The target was a bacterial DNA-binding transcriptional regulator of the MarR family: MSMRKMNVSSGEAWIGYSLKITQHRLRQRLEAELAGTGVSAAQNAVLLAIDENPQISNASLARAAFVTPQSMQGMLVTLERDGFITRTPHPEHGRIIMTELTDKGKAAARAGIIAAETVERRMLSGLTGDETRLLDSLLRRCADALEGE

The starting binder was a 125-residue nanobody: QVQLQESGGGLVQAGGSLRLSCTTSGFTSGIRIVSWFRQAPGEEREFVGEIRSSLGIERYADSVKGRFTISRDNAKNTFYLQMNSLKTEDTAVYYCARLPPGVYLGTRPEYFDPWGQGTQVTVSS

The two are predicted to dock like this:
């Protein structure tokens, strides 16, 4: 068994800190790519989820956007007010509210997909395909380890 | 709970055509987007294509671009993969799969859940 020595005088990056820096820079780049669209990265994720499922619940939207349910309610009010979505009764089931993207919302959602692909490509540009697959696997395993009891 | 089921696979000669179906169920509002994948014997699953017609976005793997077309029939909760000019290298099990809400980049199989059971397409020379 090799003994691992830590040199107290040298800085040693923690993987958790590396994750924090990476996530922060990813967020910053994505927000910069979205700057002309009028929506934040969180709002863009909401638009994409609505496009996929017009009857998606606020709880499911909040989970998809990694925000609280209270924050999601405020986001929906803002998105509707700013003209990105409309809310209308379901044509066959009047108690169900359909949330649809407007043309402005569709343009923003399209821009968001392009922005995410651009940022992802840049983030991974120094990695091989094998390294990318390994990185994804390792991150999933780390996330799973943190979810348990 | 969400369920996907592929159908329409079979044996076809090279140069021929085949149409696969992906029927969706268990969704309260109907799924607007699925992605198609395929897996040849001994290979990993590979992305084939998807459309997001409401956003005007179509994505196809280079190996199938121009030959395969994806469409949707909202009335039947069904997506179609039209495969034309088939080649022997198109022989594979074909799957449809759903990308979870809010995920931007969806060509890697690990991002998808649920999956259909798959349908075999065999292209003979």
């Amino acid at each position: 068994m090799s003994m691992r020595k830590m040199n107290v005088s040298s800085g040693e990056a923690w993987i958790g800190y590396s994750l924090k820096i990476t996530q922060h820079r990813l967020r910053q780049r994505l927000e910069a790519e979205l700057a002309g669209t009028g929506v934040s990265a969180a709002q863009n994720a909401v638009l994409l989820a609505i496009d996929e499922n017009p009857q998606i619940s606020n709880a499911s939207l909040a989970r998809a956007a990694f925000v609280t349910p209270q924050s999601m309610q405020g986001m929906l009010v803002t998105l509707e007010r700013d003209g990105f979505i409309t809310r209308t009764p379901h044509p066959e089931h009047g108690r169900i509210i359909m949330t649809e993207l407007t043309d402005k919302g569709k343009a923003a959602a399209r821009a968001g997909i392009i922005a995410a692909e651009t940022v992802e490509r840049r983030m991974l540009s120094g990695l091989t395909g094998d390294e990318t697959r390994l990185l994804d696997s390792l991150l999933r395993r780390c996330a799973d380890a943190l979810e348990g009891e | 709970q969400v369920q996907l089921q592929e159908s329409g696979g079979g044996l076809v000669q090279a140069g021929g055509s085949l149409r696969l179906s992906c029927t969706t169920s268990g969704f309260t509002s109907g799924i607007r987007i699925v992605s198609w994948f395929r897996q040849a014997p001994g290979e990993e699953r590979e992305f084939v294509g998807e459309i997001r017609s409401s956003l005007g976005i179509e994505r196809y793997a280079d190996s199938v671009k121009g030959r395969f077309t994806i469409s949707r029939d909202n009335a039947k909760n069904t997506f179609y993969l039209q495969m034309n000019s088939l080649k022997t290298e198109d022989t594979a099990v074909y799957y449809c799969a759903r990308l979870p809400p809010g995920v931007y980049l969806g060509t890697r199989p690990e991002y998808f859940d649920p999956w259909g059971q798959g349908t075999q397409v065999t292209v003979s020379s």

Residues are numbered sequentially along each chain, not by an antibody scheme. The binder's CDR1 lay against target Glu52 and the loop after it, while CDR2 met target Asp51 and the helical stretch from Lys106 to Glu117. CDR3 covered target Leu48, Ile56 and Ala116 and reached toward Asp136. Every structure and binding outcome here was computed, not measured. Each step mutated the best design so far, called the template.

The first step, p.Tyr104Gln + p.Leu105Ser, changed CDR3, where Tyr104 rested on target Leu48 and Ala116, and Leu105 on target Ala116, Glu117 and Glu120. In this model, the pair appeared to leave the binder far worse at binding. No reliable pose emerged, perhaps because smaller, polar side chains could not cover this partly nonpolar surface.

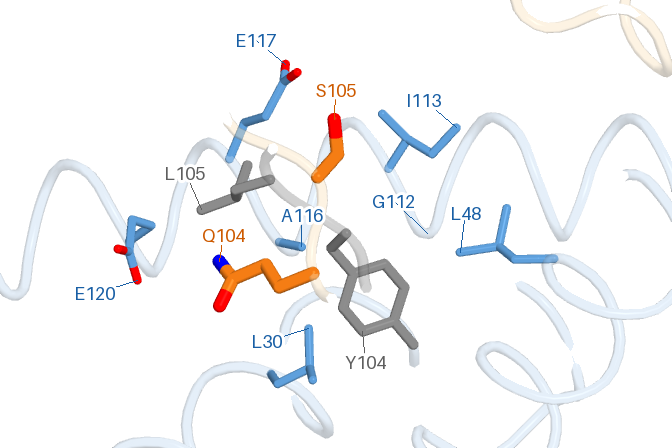
The mutations p.Tyr104Gln + p.Leu105Ser are overlaid on the template's pose near target Leu48, Ala116 and Glu117, with old side chains gray, new ones orange and target residues blue. These views use one predicted model apiece and draw its polar contacts as dashes; the text goes by what most predictions agree on, which may be fewer bonds.

Next came p.Ile33Val + p.Arg108Ser. Ile33 in CDR1 touched target Glu52, and Arg108 in CDR3 lay against target Arg133, another positive residue. This variant was predicted to outbind the template and replaced it. Val33 kept its contact, Ser108 grazed target Asp136, and binder Tyr111 gained a hydrogen bond to that aspartate. Target Glu52 switched its salt bridge from binder Arg98 to Arg52. Relief of charge repulsion plausibly helped, though neither mutation was tested alone.

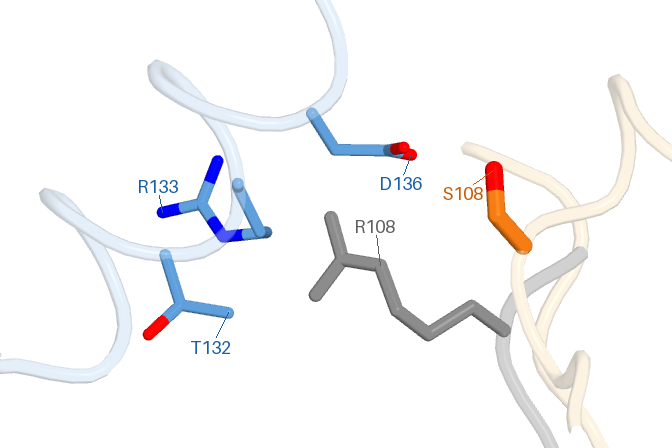
The mutation p.Arg108Ser is shown beside target Thr132, Arg133 and Asp136.

In p.Thr28Val + p.Ile57Asp, the CDR1 threonine had skimmed target Asn53 and Gln55, while the CDR2 isoleucine had leaned on target Arg110 and Ile113. Relative to the template, the pair seemed to strongly disfavor complex formation in the model. The binder could not be placed with confidence. Pressing a charge against target Ile113 may have been costly.

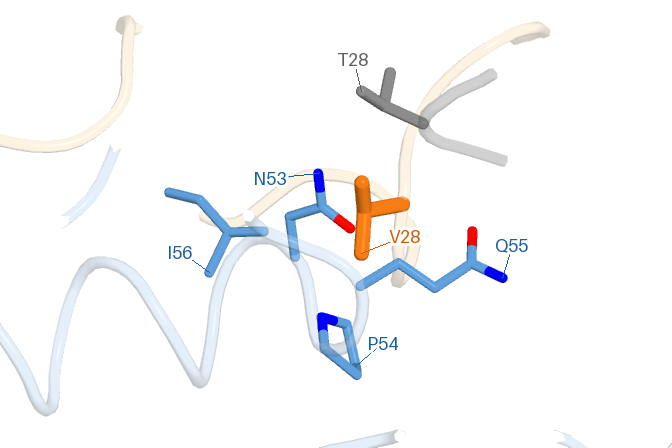
The mutation p.Thr28Val is overlaid on the template's pose near target Asn53 and Gln55.

The step p.Glu58Thr + p.Leu99Arg altered a CDR2 residue with no steady target contact and a CDR3 residue that only brushed target Glu52. Predicted binding improved, and both mutations joined the template. Thr58 likewise had no steady contact, and Arg99 only brushed the same glutamate, so the contacts did not explain the gain. A more positive binder may have suited the site's many acidic residues.

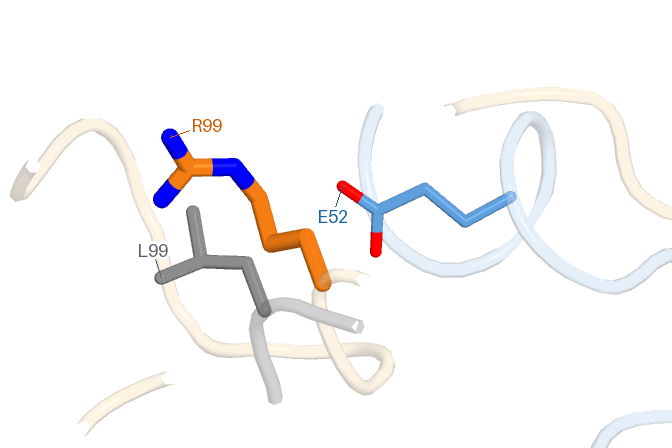
The mutation p.Leu99Arg is shown beside target Glu52.

Before p.Arg52Lys + p.Gly102Glu, Arg52 in CDR2 formed a salt bridge with target Glu52 and touched Ile113, while Gly102 in CDR3 grazed target Ala49, Glu52 and Ala64. The variant was predicted to underperform the template badly. It adopted a different pose, with Lys52 pairing with target Asp136 near the like-charged Arg140, and Glu102 against target Ser60 and Ala64. The original pose may have had no room for an acidic side chain in place of glycine.

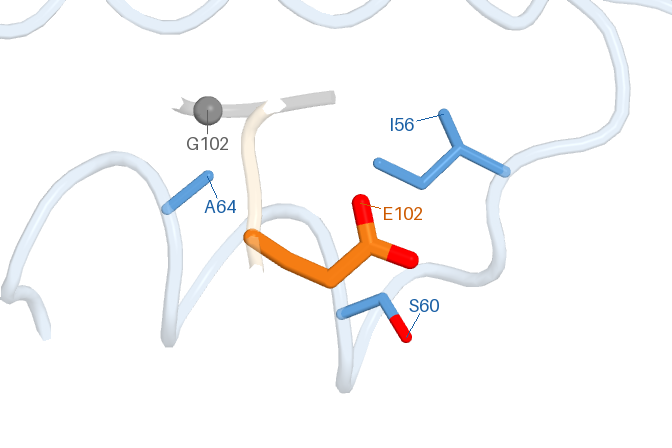
The mutation p.Gly102Glu is shown with target Ile56, Ser60 and Ala64.

With p.Leu55Tyr + p.Tyr104Trp, two side chains grew. Leu55 in CDR2 nestled among target Asp51, Lys106 and Ala109, its backbone hydrogen-bonding to Arg110, and Tyr104 covered target Ala45, Leu48 and Ala116. Modelled complex formation was strongly disfavored, and no dependable pose remained. At least one of the larger side chains probably did not fit.

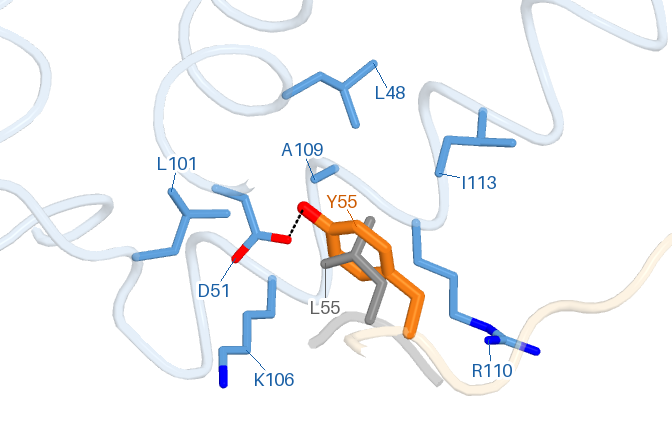
The mutation p.Leu55Tyr is shown among target Asp51, Lys106, Ala109 and Arg110.

The following step was p.Ser54Arg + p.Leu105Lys. Ser54 in CDR2 hydrogen-bonded to target Asp51, and Leu105 lay on target Ile113 and Glu117. In this model, the binder appeared to bind much less well. Arg54 made salt bridges with target Asp51 and Glu100, but Lys105 scarcely reached target Ile113. The new charge pairs apparently could not make up for lost nonpolar packing.

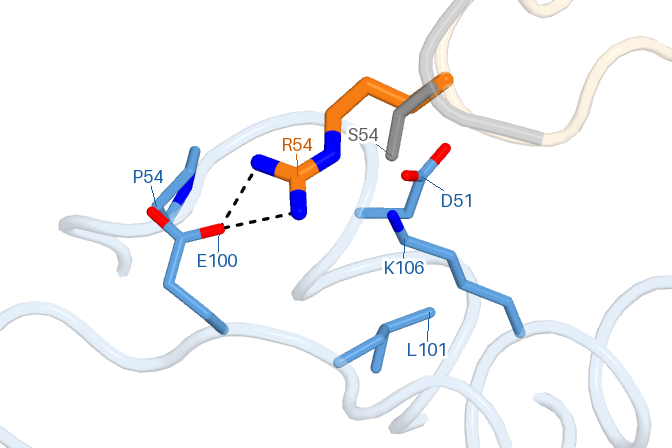
The mutation p.Ser54Arg is shown near target Asp51 and Glu100.

In CDR3, p.Pro101Glu + p.Tyr104Trp replaced a proline touching target Ile56 and the tyrosine over target Ala45, Leu48 and Ala116. The variant roughly matched the template in predicted binding and was not adopted. Glu101 kept the proline's contact and hydrogen-bonded to target Asn53, while Trp104 met target Leu30, Leu48 and Ala116. A larger aromatic thus seemed acceptable here, casting suspicion on p.Leu55Tyr in the earlier pairing.

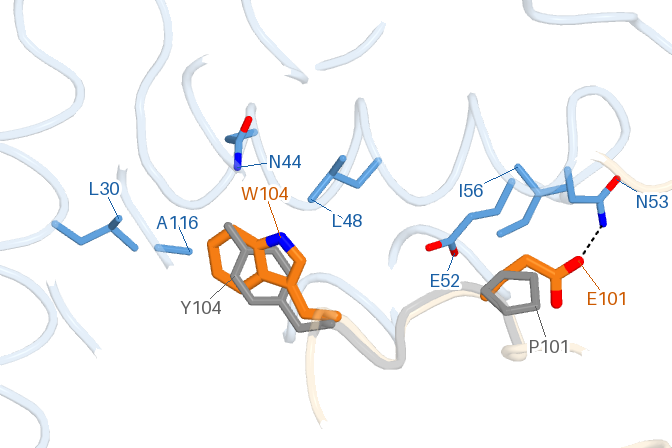
The mutations p.Pro101Glu + p.Tyr104Trp are shown with target Leu30, Leu48, Asn53, Ile56 and Ala116.

Then p.Leu55Asp + p.Pro101Asn changed the leucine lying among target Asp51, Lys106 and Ala109, and the proline on target Ile56. Relative to the template, the pair was computed to disfavor the complex heavily, and it gave no trustworthy pose. An aspartate there would be expected to give up nonpolar packing and repel target Asp51, although the asparagine may also have contributed.

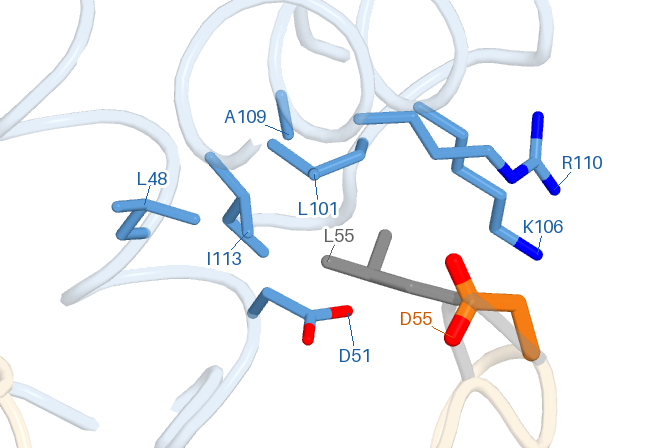
The mutation p.Leu55Asp is overlaid on the template's pose near target Asp51, Lys106 and Ala109.

The step p.Arg32Thr + p.Leu55Tyr changed that same leucine along with Arg32 in CDR1. The arginine had hydrogen-bonded to the backbone of target Asp51, touched Pro54 and formed a salt bridge with Glu100. Predicted binding became far worse, again without a convincing pose. Both variants carrying Tyr55 had now fared poorly, suggesting that its ring was too bulky for the leucine's niche.

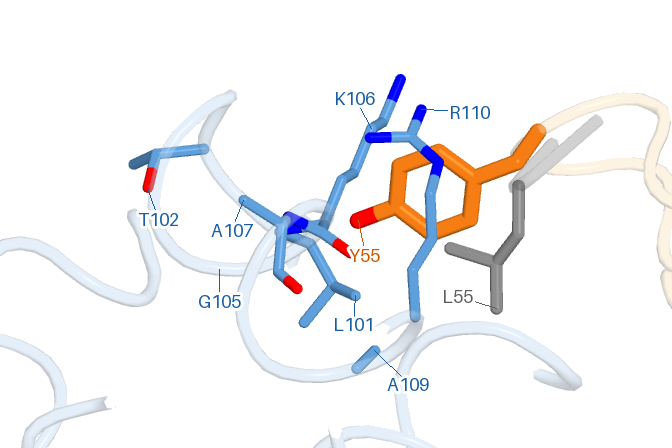
The mutation p.Leu55Tyr is shown near target Lys106, Ala109 and Arg110.

Next, p.Arg32Gly + p.Tyr111Ala removed the arginine side chain that reached target Asp51, Pro54 and Glu100, and the CDR3 tyrosine that hydrogen-bonded to target Asp136. The variant was predicted to fall far short of the template. Gly32 only grazed target Glu52, Ala111 hardly met target Arg140, and binder Pro101 left target Ile56. Losing contacts on both flanks, perhaps with a looser CDR1, may have been too much.

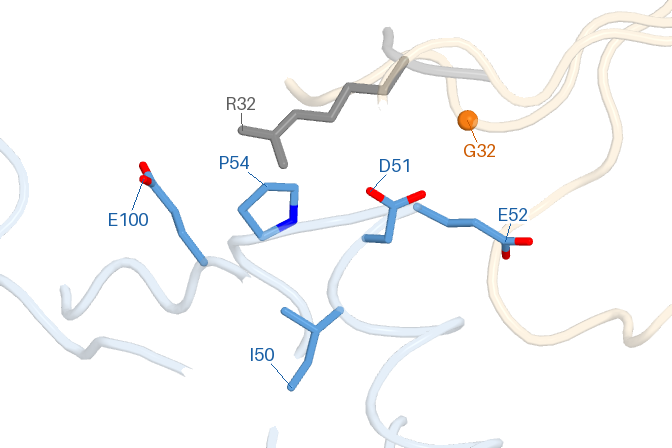
The mutation p.Arg32Gly is shown with target Asp51, Glu52, Pro54 and Glu100.

The pair p.Arg32Ser + p.Leu105Ile replaced the same arginine and the leucine on target Ile113 and Glu117. In the model it seemed to favor complex formation, and the variant became the template. Ser32 kept the hydrogen bond to the backbone of target Asp51 and added a backbone-to-backbone bond with Glu52. Ile105 lay along target Ala116, Glu117 and Glu120. Target Glu52 also gained a contact with binder Ile31 and returned its salt bridge to binder Arg98. A small polar residue may have let CDR1 settle closer while isoleucine preserved nonpolar packing, but their contributions could not be separated.

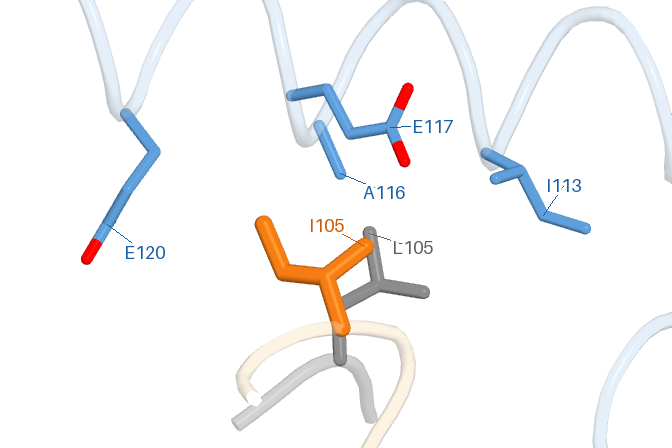
The mutation p.Leu105Ile is shown against target Ile113, Ala116, Glu117 and Glu120.

In p.Pro101Met + p.Ile105Phe, the proline had rested on target Ala49 and Ile56, and the isoleucine on target Ala116, Glu117 and Glu120. The modelled binder appeared far worse at binding. Both new residues kept those partners, yet binder Ile31 and Arg98 lost their contacts with target Glu52, and binder Tyr111 no longer lay against target Asp136. The added bulk may have shifted the binder's seating.

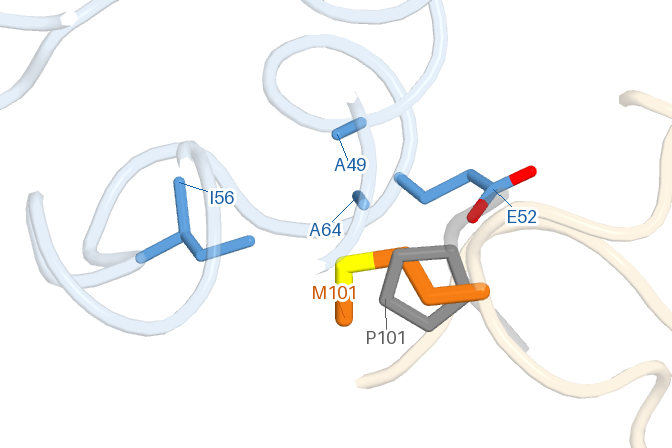
The mutation p.Pro101Met is shown near target Ala49, Glu52 and Ile56.

Before p.Gly30Ala + p.Arg98Ile, Gly30 in CDR1 skimmed target Glu52, Asn53 and Pro54, and Arg98 in CDR3 held the salt bridge to target Glu52. The variant was predicted to underperform the template by a wide margin. Neither new residue made steady contact. Binder Arg52 took over the salt bridge, but Ile31 lost its packing and Ser32 its backbone bond with that glutamate. A disturbed CDR1 was one plausible cause.

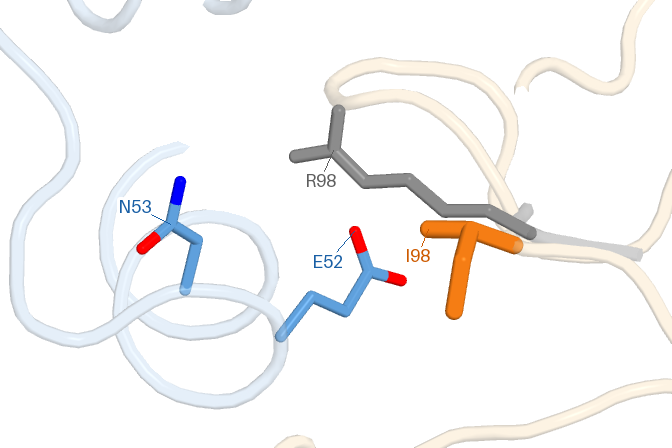
The mutation p.Arg98Ile is shown beside target Glu52 and Asn53.

The step p.Arg98Lys + p.Tyr111Asn changed the same arginine on target Glu52 and the tyrosine bonded to target Asp136. Predicted complex formation seemed about unaffected, and the template stayed. Neither new residue touched the target steadily, but binder Arg52 again took over the salt bridge, and Ser32 kept its backbone bond. The two original side chains therefore appeared replaceable.

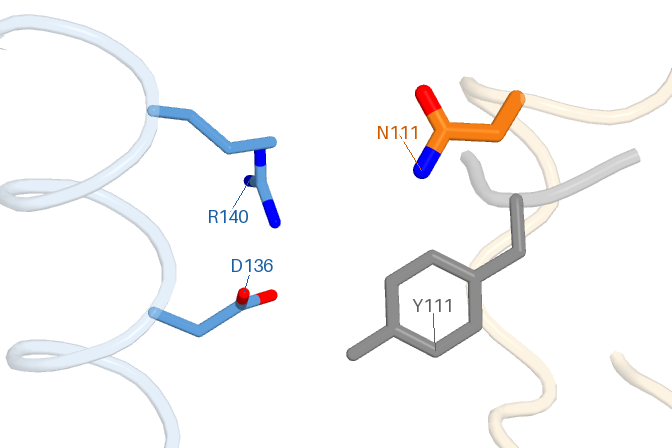
The mutation p.Tyr111Asn is shown near target Asp136 and Arg140.

The best design carried p.Arg32Ser + p.Ile33Val + p.Glu58Thr + p.Leu99Arg + p.Leu105Ile + p.Arg108Ser. It had a confidently modelled interface and was predicted to bind far better than the starting nanobody. Its sequence was: QVQLQESGGGLVQAGGSLRLSCTTSGFTSGISVVSWFRQAPGEEREFVGEIRSSLGITRYADSVKGRFTISRDNAKNTFYLQMNSLKTEDTAVYYCARRPPGVYIGTSPEYFDPWGQGTQVTVSS

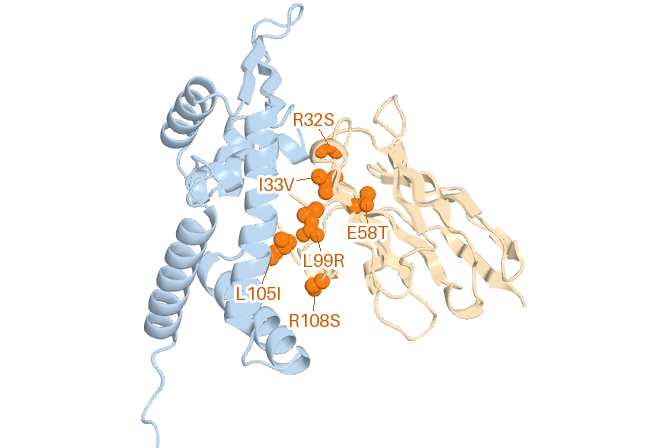
The whole final complex is shown with the target pale blue, the binder pale orange and side chains that differ from the start as orange spheres.

Because mutations came in pairs, the lessons for single positions remained inferences. The predictions favored a nonpolar core of well-fitted binder side chains: leucine at 55 against target Lys106 and Ala109, an aromatic at 104 over target Leu48, and leucine or isoleucine at 105 beside target Ala116 and Glu117. Around that core, they favored serines at binder 32 and 54 hydrogen-bonding to the target's Asp51 and Glu52 region, and a binder arginine, at either 52 or 98, paired with target Glu52. Improved designs also dropped the positive charge facing target Arg133 and shifted binder 58 and 99 toward more positive charge.

Predicted binding fell in variants with tyrosine or aspartate at binder 55, with serine, lysine or phenylalanine at 105, with acidic residues at 57 or 102, or with glycine at 32. On the whole, the predictions favored preserving snug packing and the fit of CDR1 over adding salt bridges.